Client: My target is a putative bacterial pre-16S rRNA nuclease: MRRIIGIDFGLSKVGVAISDPSGIISMPLEVIRYKEQKDLVKSLKKIALEKNVKTLVIGYPLNMNYKENNMTEIIDKFKIIMEKNDFEIYLEDERLSSEYAKKIMRQQNIKTGKNKEMVDVLAASIILQTYLDRKK

My starting nanobody, numbered sequentially, is: QVQLVESGGGLVQAGGTLKLSCAASGSTFPFYRMAWYRQAPGKQRELVASIFLDRMIYYADSVKGRFTISKDNAENTLYLRMNSLKPEDTAVYYCKAESLGPGGLESYWGQGTQVTVSS

This is the structural model for those sequences.
Amino acid sequence: MRRIIGIDFGLSKVGVAISDPSGIISMPLEVIRYKEQKDLVKSLKKIALEKNVKTLVIGYPLNMNYKENNMTEIIDKFKIIMEKNDFEIYLEDERLSSEYAKKIMRQQNIKTGKNKEMVDVLAASIILQTYLDRKK
Amino acid sequence: QVQLVESGGGLVQAGGTLKLSCAASGSTFPFYRMAWYRQAPGKQRELVASIFLDRMIYYADSVKGRFTISKDNAENTLYLRMNSLKPEDTAVYYCKAESLGPGGLESYWGQGTQVTVSS
């Protein structure tokens, strides 16, 4: 069964989650740090090959109150690039996932600086889990 | 040290009801996911039900409508109420918990509790 990757997209780092082999639950995987988009693409292609992944689920910040959302434009361009690299791309509403991640971080005091990467992978896992629950 | 202790298993007639409990102790961090798995003799361990972020609930198709997962955050205890039990539900039931702590992502398993459903 082909696994699915979830992505919490960022300008210098991305959180990565992966589905279990049955495609039911999301699991945190890693954070990819990068400077140039080509390096991010290369890193994702390596992980996808190792894990037999063709589908990426990317968090998409749908905030209608702020029409000048530069992040959605960047994600749209990233989607096109990944599609040209033979990935199937789905966008998932990040608003709900971000609120859940913030709630957990407050409850656990994870923002003490030592666990920022874990916050990113948890956000990616929430994004992916939301997609998996909706798709079933 | 985090410990998960399952209880509430036993022998029951088909059509019966059991309520499993998983008491968590020793955790300094909340669990973002808790789940019940089961393993029948000669089979792989399978996911039965899961609660993610206290809101996103999953049930395996084989138990949907018969089993109810719930969590008591004050007691840090996970429950599985099992109604209309069938011989096919016979398995060791395991509790799993996942947390995000200073050392990273951690998962914990209980030792399991036996459920036997006689025909």
């Amino acid at each position: 069964m082909r696994r699915i990757i979830g992505i919490d997209f960022g300008l210098s780092k991305v959180g990565v989650a992966i589905s279990d082999p049955s495609g039911i639950i999301s699991m945190p995987l890693e954070v990819i740090r990068y400077k140039e988009q080509k390096d991010l693409v290369k890193s994702l292609k390596k992980i996808a090959l190792e894990k037999n992944v063709k589908t990426l689920v990317i968090g998409y910040p749908l905030n209608m109150n702020y029409k000048e959302n530069n992040m959605t434009e960047i994600i749209d361009k990233f989607k096109i690039i990944m599609e040209k690299n033979d990935f199937e791309i789905y966008l998932e509403d990040e608003r709900l996932s971000s609120e859940y991640a913030k709630k957990i971080m407050r409850q656990q005091n994870i923002k003490t600086g030592k666990n920022k990467e874990m916050v990113d992978v948890l956000a990616a896992s929430i994004i992916l889990q939301t997609y998996l629950d909706r798709k079933k | 040290q985090v410990q998960l202790v399952e209880s509430g298993g036993g022998l029951v007639q088909a059509g019966g009801t059991l309520k499993l409990s998983c008491a968590a102790s020793g955790s300094t961090f909340p669990f973002y996911r808790m789940a019940w798995y089961r393993q029948a003799p000669g089979k792989q361990r399978e996911l039965v039900a899961s609660i993610f972020l206290d809101r996103m609930i999953y049930y395996a198709d084989s138990v949907k409508g018969r089993f109810t997962i719930s969590k008591d955050n004050a007691e840090n205890t996970l429950y599985l109420r099992m109604n209309s039990l069938k011989p096919e539900d016979t398995a060791v039931y395991y509790c799993k918990a996942e947390s995000l702590g200073p050392g990273g992502l951690e998962s914990y398993w209980g030792q399991g509790t036996q459920v036997t459903v006689s025909s």

How does it sit?

Consultant: All structures and outcomes here are computed, so plausible but unverified. In CDR1, F29 and P30 meet target Q108, Y32 meets L122, and R33 hydrogen-bonds to Q129. CDR2 covers the target's helical Y100, I104 and I126, while CDR3 reaches P28 and M118.

Client: Consider I57E with L105G. Binder I57 has no steady contact, and L105 rests on target P28 and M118. Is binding raised, lowered or preserved?

Consultant: Preserved, in the prediction, and the starting design stays. Neither new residue makes steady contact, suggesting that leucine's bulk is dispensable.

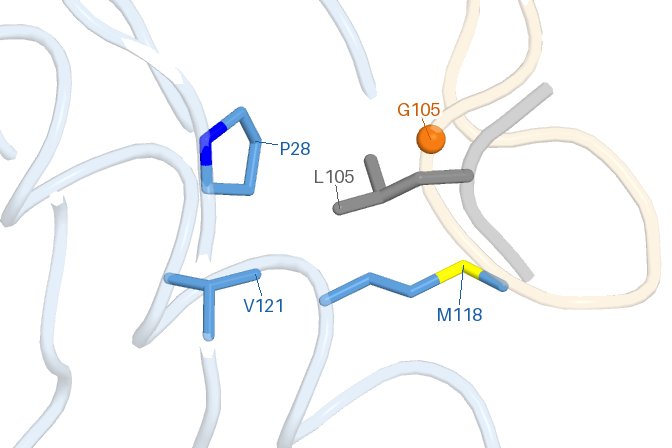
L105G near target P28, M118 and V121, with the old side chain gray, the new orange and the target blue. Dashes in these pictures mark polar contacts in a single prediction; only those that persist from model to model count as bonds in the text.

Client: Explain what P30F does in CDR1, where proline touches target Q108.

Consultant: It greatly impairs predicted binding, leaving no reliable pose. The ring may not fit this design as it stands.

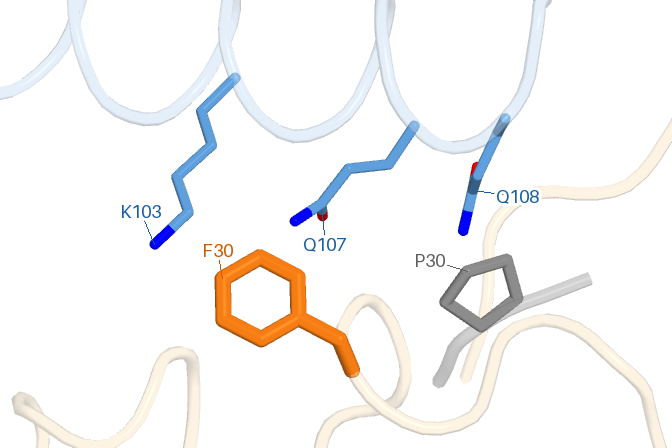
P30F overlaid on the earlier pose, near target K103, Q107 and Q108.

Client: Is G101Y with L105W an improvement? In CDR3, the glycine grazes target N115 and the leucine meets P28 and M118.

Consultant: No, a predicted step backward, with no trustworthy placement. Two large rings may crowd the loop.

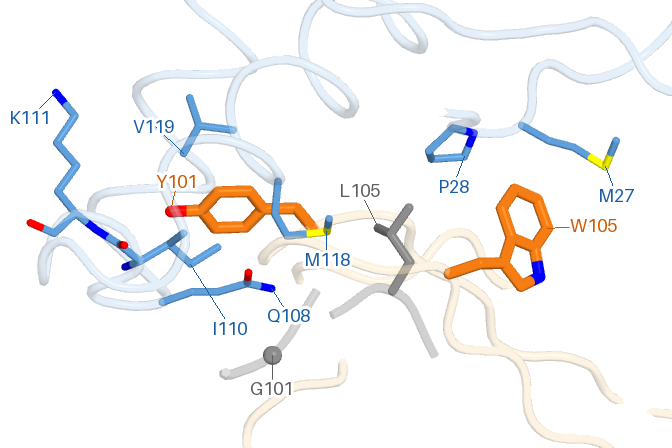
G101Y and L105W overlaid on the earlier pose, near target P28, I110 and M118.

Client: How would R33Y with Y58V change engagement? Binder R33 lies against target I25 and bonds to Q129, while Y58 covers I24.

Consultant: Modelled engagement weakens sharply, and the pose becomes uncertain. Losing arginine's hydrogen bond or tyrosine's broad surface could be responsible.

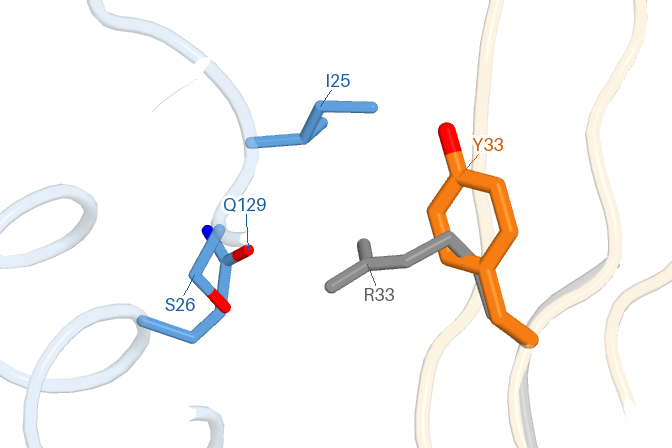
R33Y overlaid on the earlier pose, near target I25, S26 and Q129.

Client: Does F29H with R55M improve or spoil binding? Binder F29 contacts target Q108, and R55 contacts Y100.

Consultant: It is expected to spoil it badly, with no convincing pose. Histidine is less hydrophobic, and methionine lacks arginine's charge for attracting an aromatic ring; either might matter.

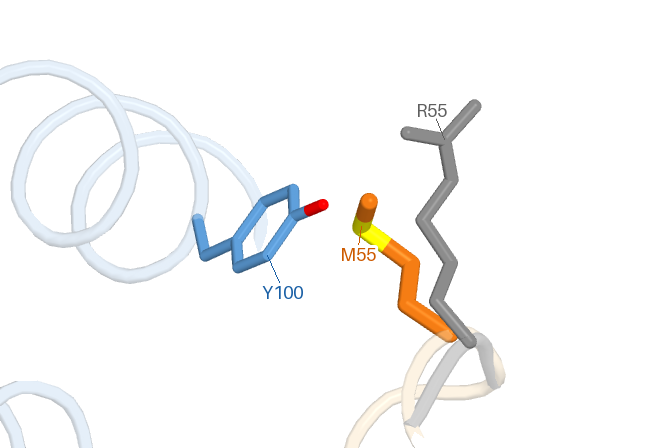
R55M overlaid on the earlier pose, near target Y100.

Client: How does L105V compare in affinity, replacing the leucine on target P28 and M118?

Consultant: It outperforms the start in predicted affinity and becomes the current lead. Valine keeps only P28, but binder P30 gains target I110, L100 gains V121, and D54 hydrogen-bonds to Q108. A compact hydrophobic residue probably lets the loops settle while retaining a contact glycine lacks.

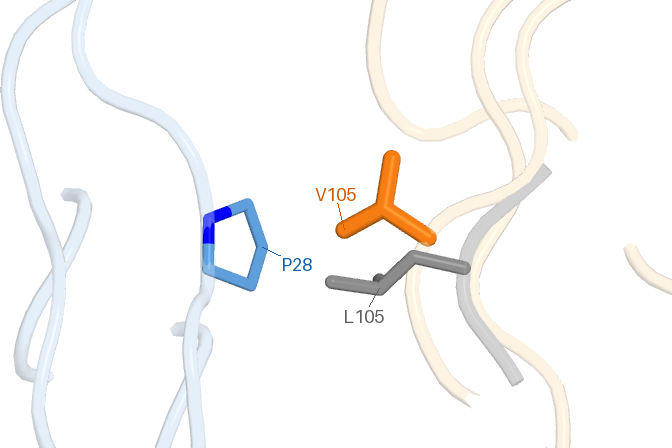
L105V near target P28, with the old binder overlaid on the new pose.

Client: Consider D54N in CDR2, where aspartate bonds to target Q108. Which way does binding move?

Consultant: Predicted binding drops steeply, and no dependable pose emerges. Asparagine is similar in size, so the carboxylate's charge or hydrogen-bond accepting ability likely matters here.

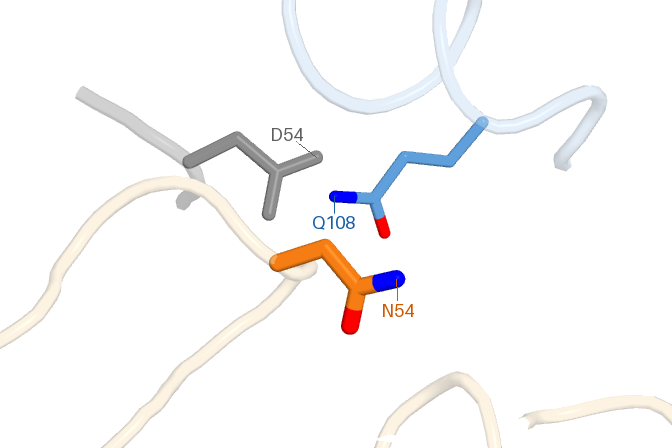
D54N near target Q108.

Client: Explain what L53R with L100S does. Binder L53 touches target I104, L122 and I126; binder L100 touches P28, M118, V121 and L122.

Consultant: It severely impairs modelled binding, and the nanobody docks differently. Arginine forms salt bridges with target D8, E94 and D120, while serine hydrogen-bonds along R95 to S98. Polar replacements presumably suit the original hydrophobic patch poorly.

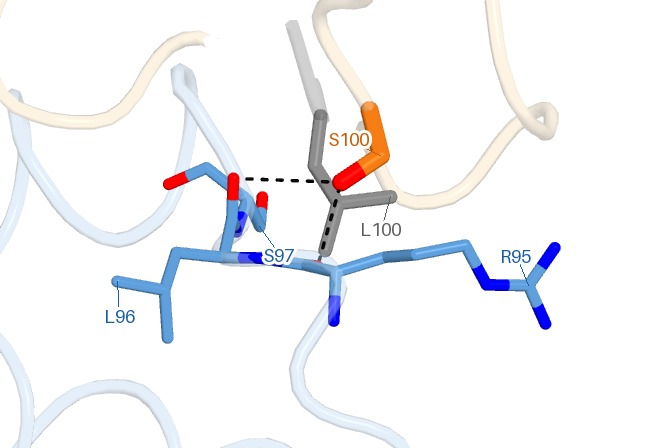
L100S near target R95, L96 and S97, with the old binder overlaid on the new pose.

Client: Does Y32R with E98D improve on the current lead? Binder Y32 sits on target P28 and L122, and E98 brushes I25.

Consultant: No, it is a large computed step backward, without a credible pose. Putting a charge against proline and leucine is a plausible cause, though E98D may contribute.

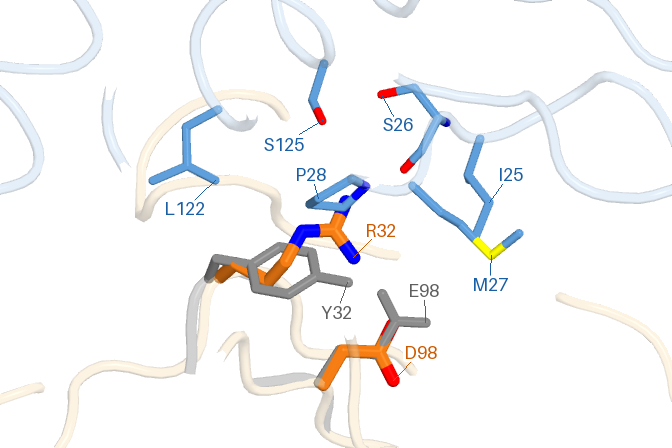
Y32R and E98D overlaid on the earlier pose, near target I25, P28 and L122.

Client: How would L53Y with R55N change engagement? Binder L53 nestles among target I104, L122 and I126; R55 meets Y100, near the like-charged K103.

Consultant: Predicted engagement weakens greatly, with no settled placement. Tyrosine may be too bulky, or asparagine too short to cover target Y100.

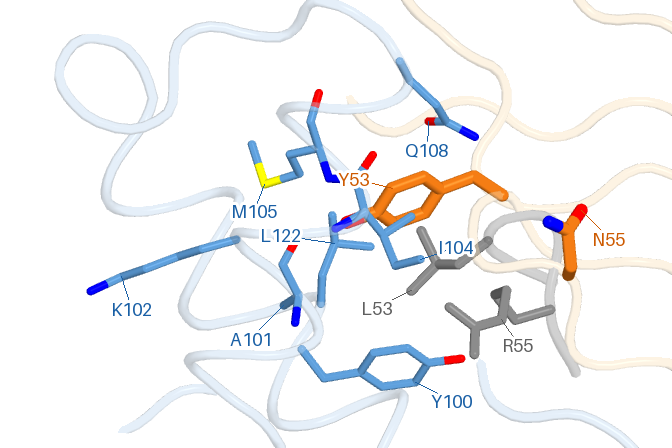
L53Y and R55N overlaid on the earlier pose, near target Y100, I104 and L122.

Client: Does L53V with E98F help or hurt? These replace that same leucine and the binder glutamate brushing target I25.

Consultant: It helps predicted binding, and both substitutions enter the current lead. Valine contacts target Y100, I104 and L122, phenylalanine only skims I25, and framework L47 gains I24. A smaller hydrophobe may fit the helices better, or losing a charge beside I25 may help; this mutant cannot separate them.

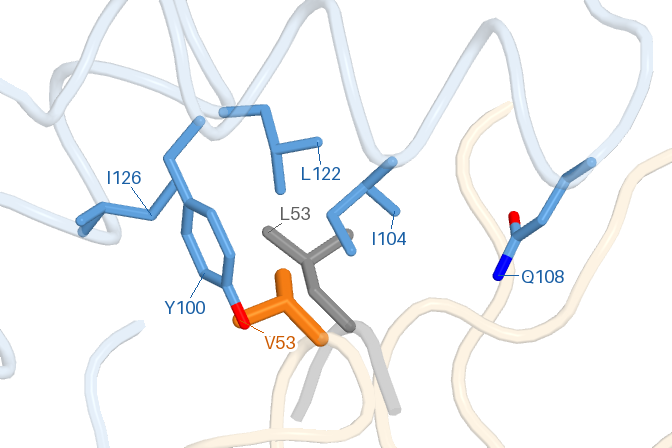
L53V near target Y100, I104, L122 and I126.

Client: How does Y59D with L100D compare? Binder Y59's backbone bonds to target K136, and L100 covers P28, M118 and V121.

Consultant: It falls far short of the current lead in expected affinity. D59 has no steady contact, and D100 retains only target M118. A carboxylate probably sits poorly on this nonpolar surface, though both losses could count.

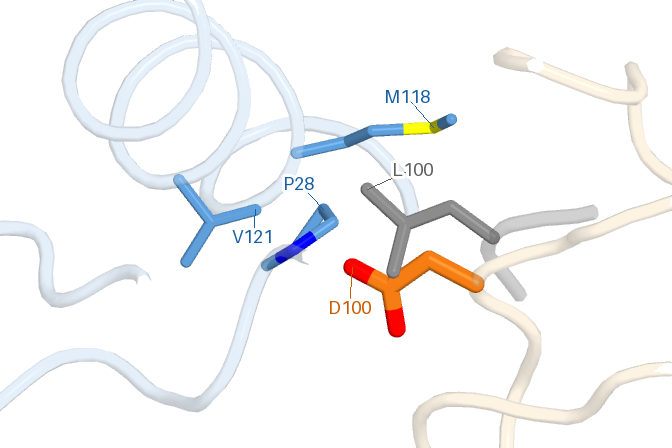
L100D near target P28, M118 and V121.

Client: Consider V53K with L100Y. Binder V53 meets target Y100, I104 and L122, and the leucine covers P28, M118 and V121. What happens to binding?

Consultant: The prediction lowers it drastically and gives no reliable pose. Lysine brings charge to a hydrophobic site, and tyrosine may overfill the leucine's space.

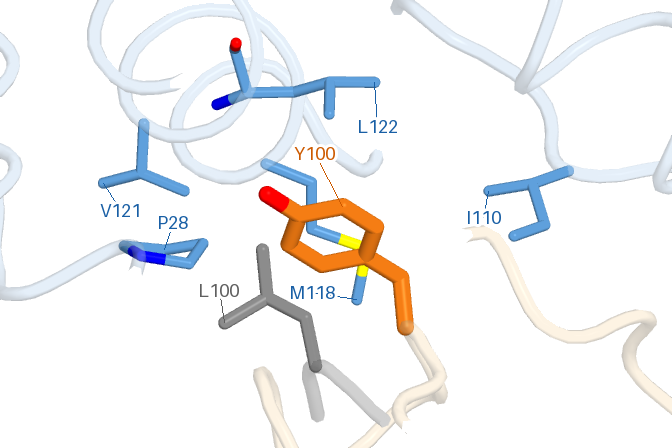
L100Y overlaid on the earlier pose, near target P28, M118 and V121.

Client: Explain what P30F with S107D does. Binder P30 now touches target Q108 and I110, while S107 has no steady contact.

Consultant: It enhances predicted binding, and both substitutions join the current lead. F30 spreads across target I104, M105, Q108, I110, M118 and L122, and binder F29 gains I110 and N115. D107 makes no steady contact. The ring's packing looks useful, yet P30F alone fares badly in the starting design, so it may depend on the intervening substitutions or on S107D.

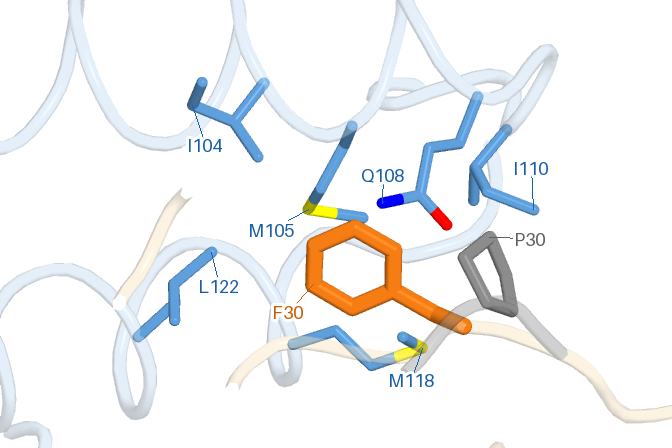
P30F near target I104, M105, Q108, I110, M118 and L122.

Client: Is R33F with G101F an improvement? Binder R33 touches target I25 and bonds to Q129 and the S26 backbone; G101 grazes M118.

Consultant: No, a major predicted step backward. F33 keeps I25 but loses both hydrogen bonds, the likeliest cost, and F101 still only grazes M118. Binder F98 gains target M27 and P102 gains M118, while F52 loses L122.

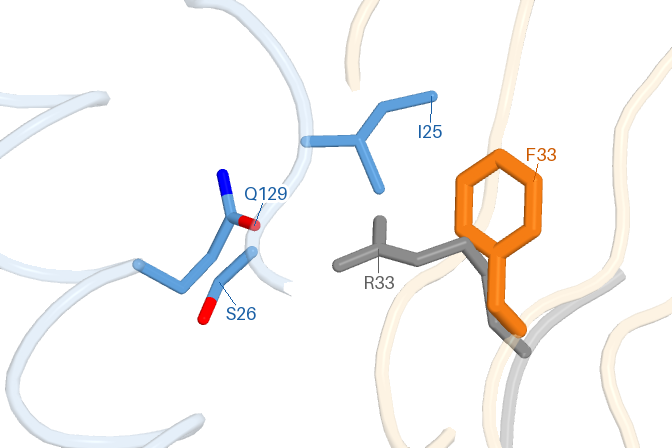
R33F near target I25, S26 and Q129.

Client: Which design is best overall?

Consultant: The mutant carrying P30F, L53V, E98F, L105V and S107D, predicted to bind far better than the start, with a confidently modelled interface: QVQLVESGGGLVQAGGTLKLSCAASGSTFFFYRMAWYRQAPGKQRELVASIFVDRMIYYADSVKGRFTISKDNAENTLYLRMNSLKPEDTAVYYCKAFSLGPGGVEDYWGQGTQVTVSS

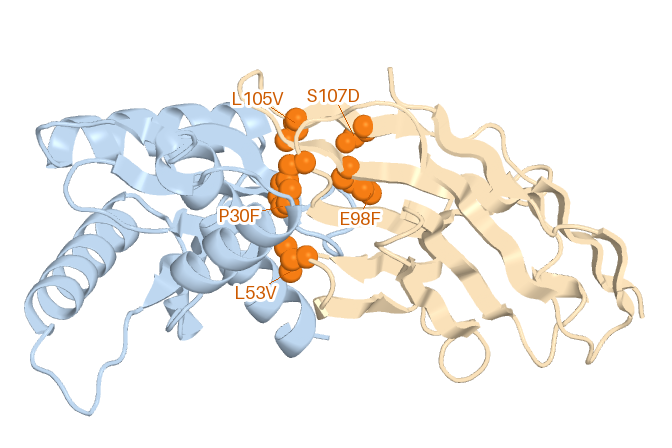
The final complex, with target pale blue, binder pale orange and changed side chains as orange spheres.

Client: What does this target want from a binder?

Consultant: The predictions favor hydrophobic coverage of target P28, I104, M118, V121 and L122. On the binder, that means aromatics at 29, 32 and 52, valine at 53 and 105, leucine at 100, and phenylalanine at 30 in the later background. They favor keeping R33 for its hydrogen bonds, D54, R55 against target Y100, and Y58 against I24.

They disfavor asparagine at binder 54, charge at 32, 53 or 100, and large rings at 33, 53, 100, 101 or 105. Most of these warnings come from paired substitutions, so individual blame remains uncertain.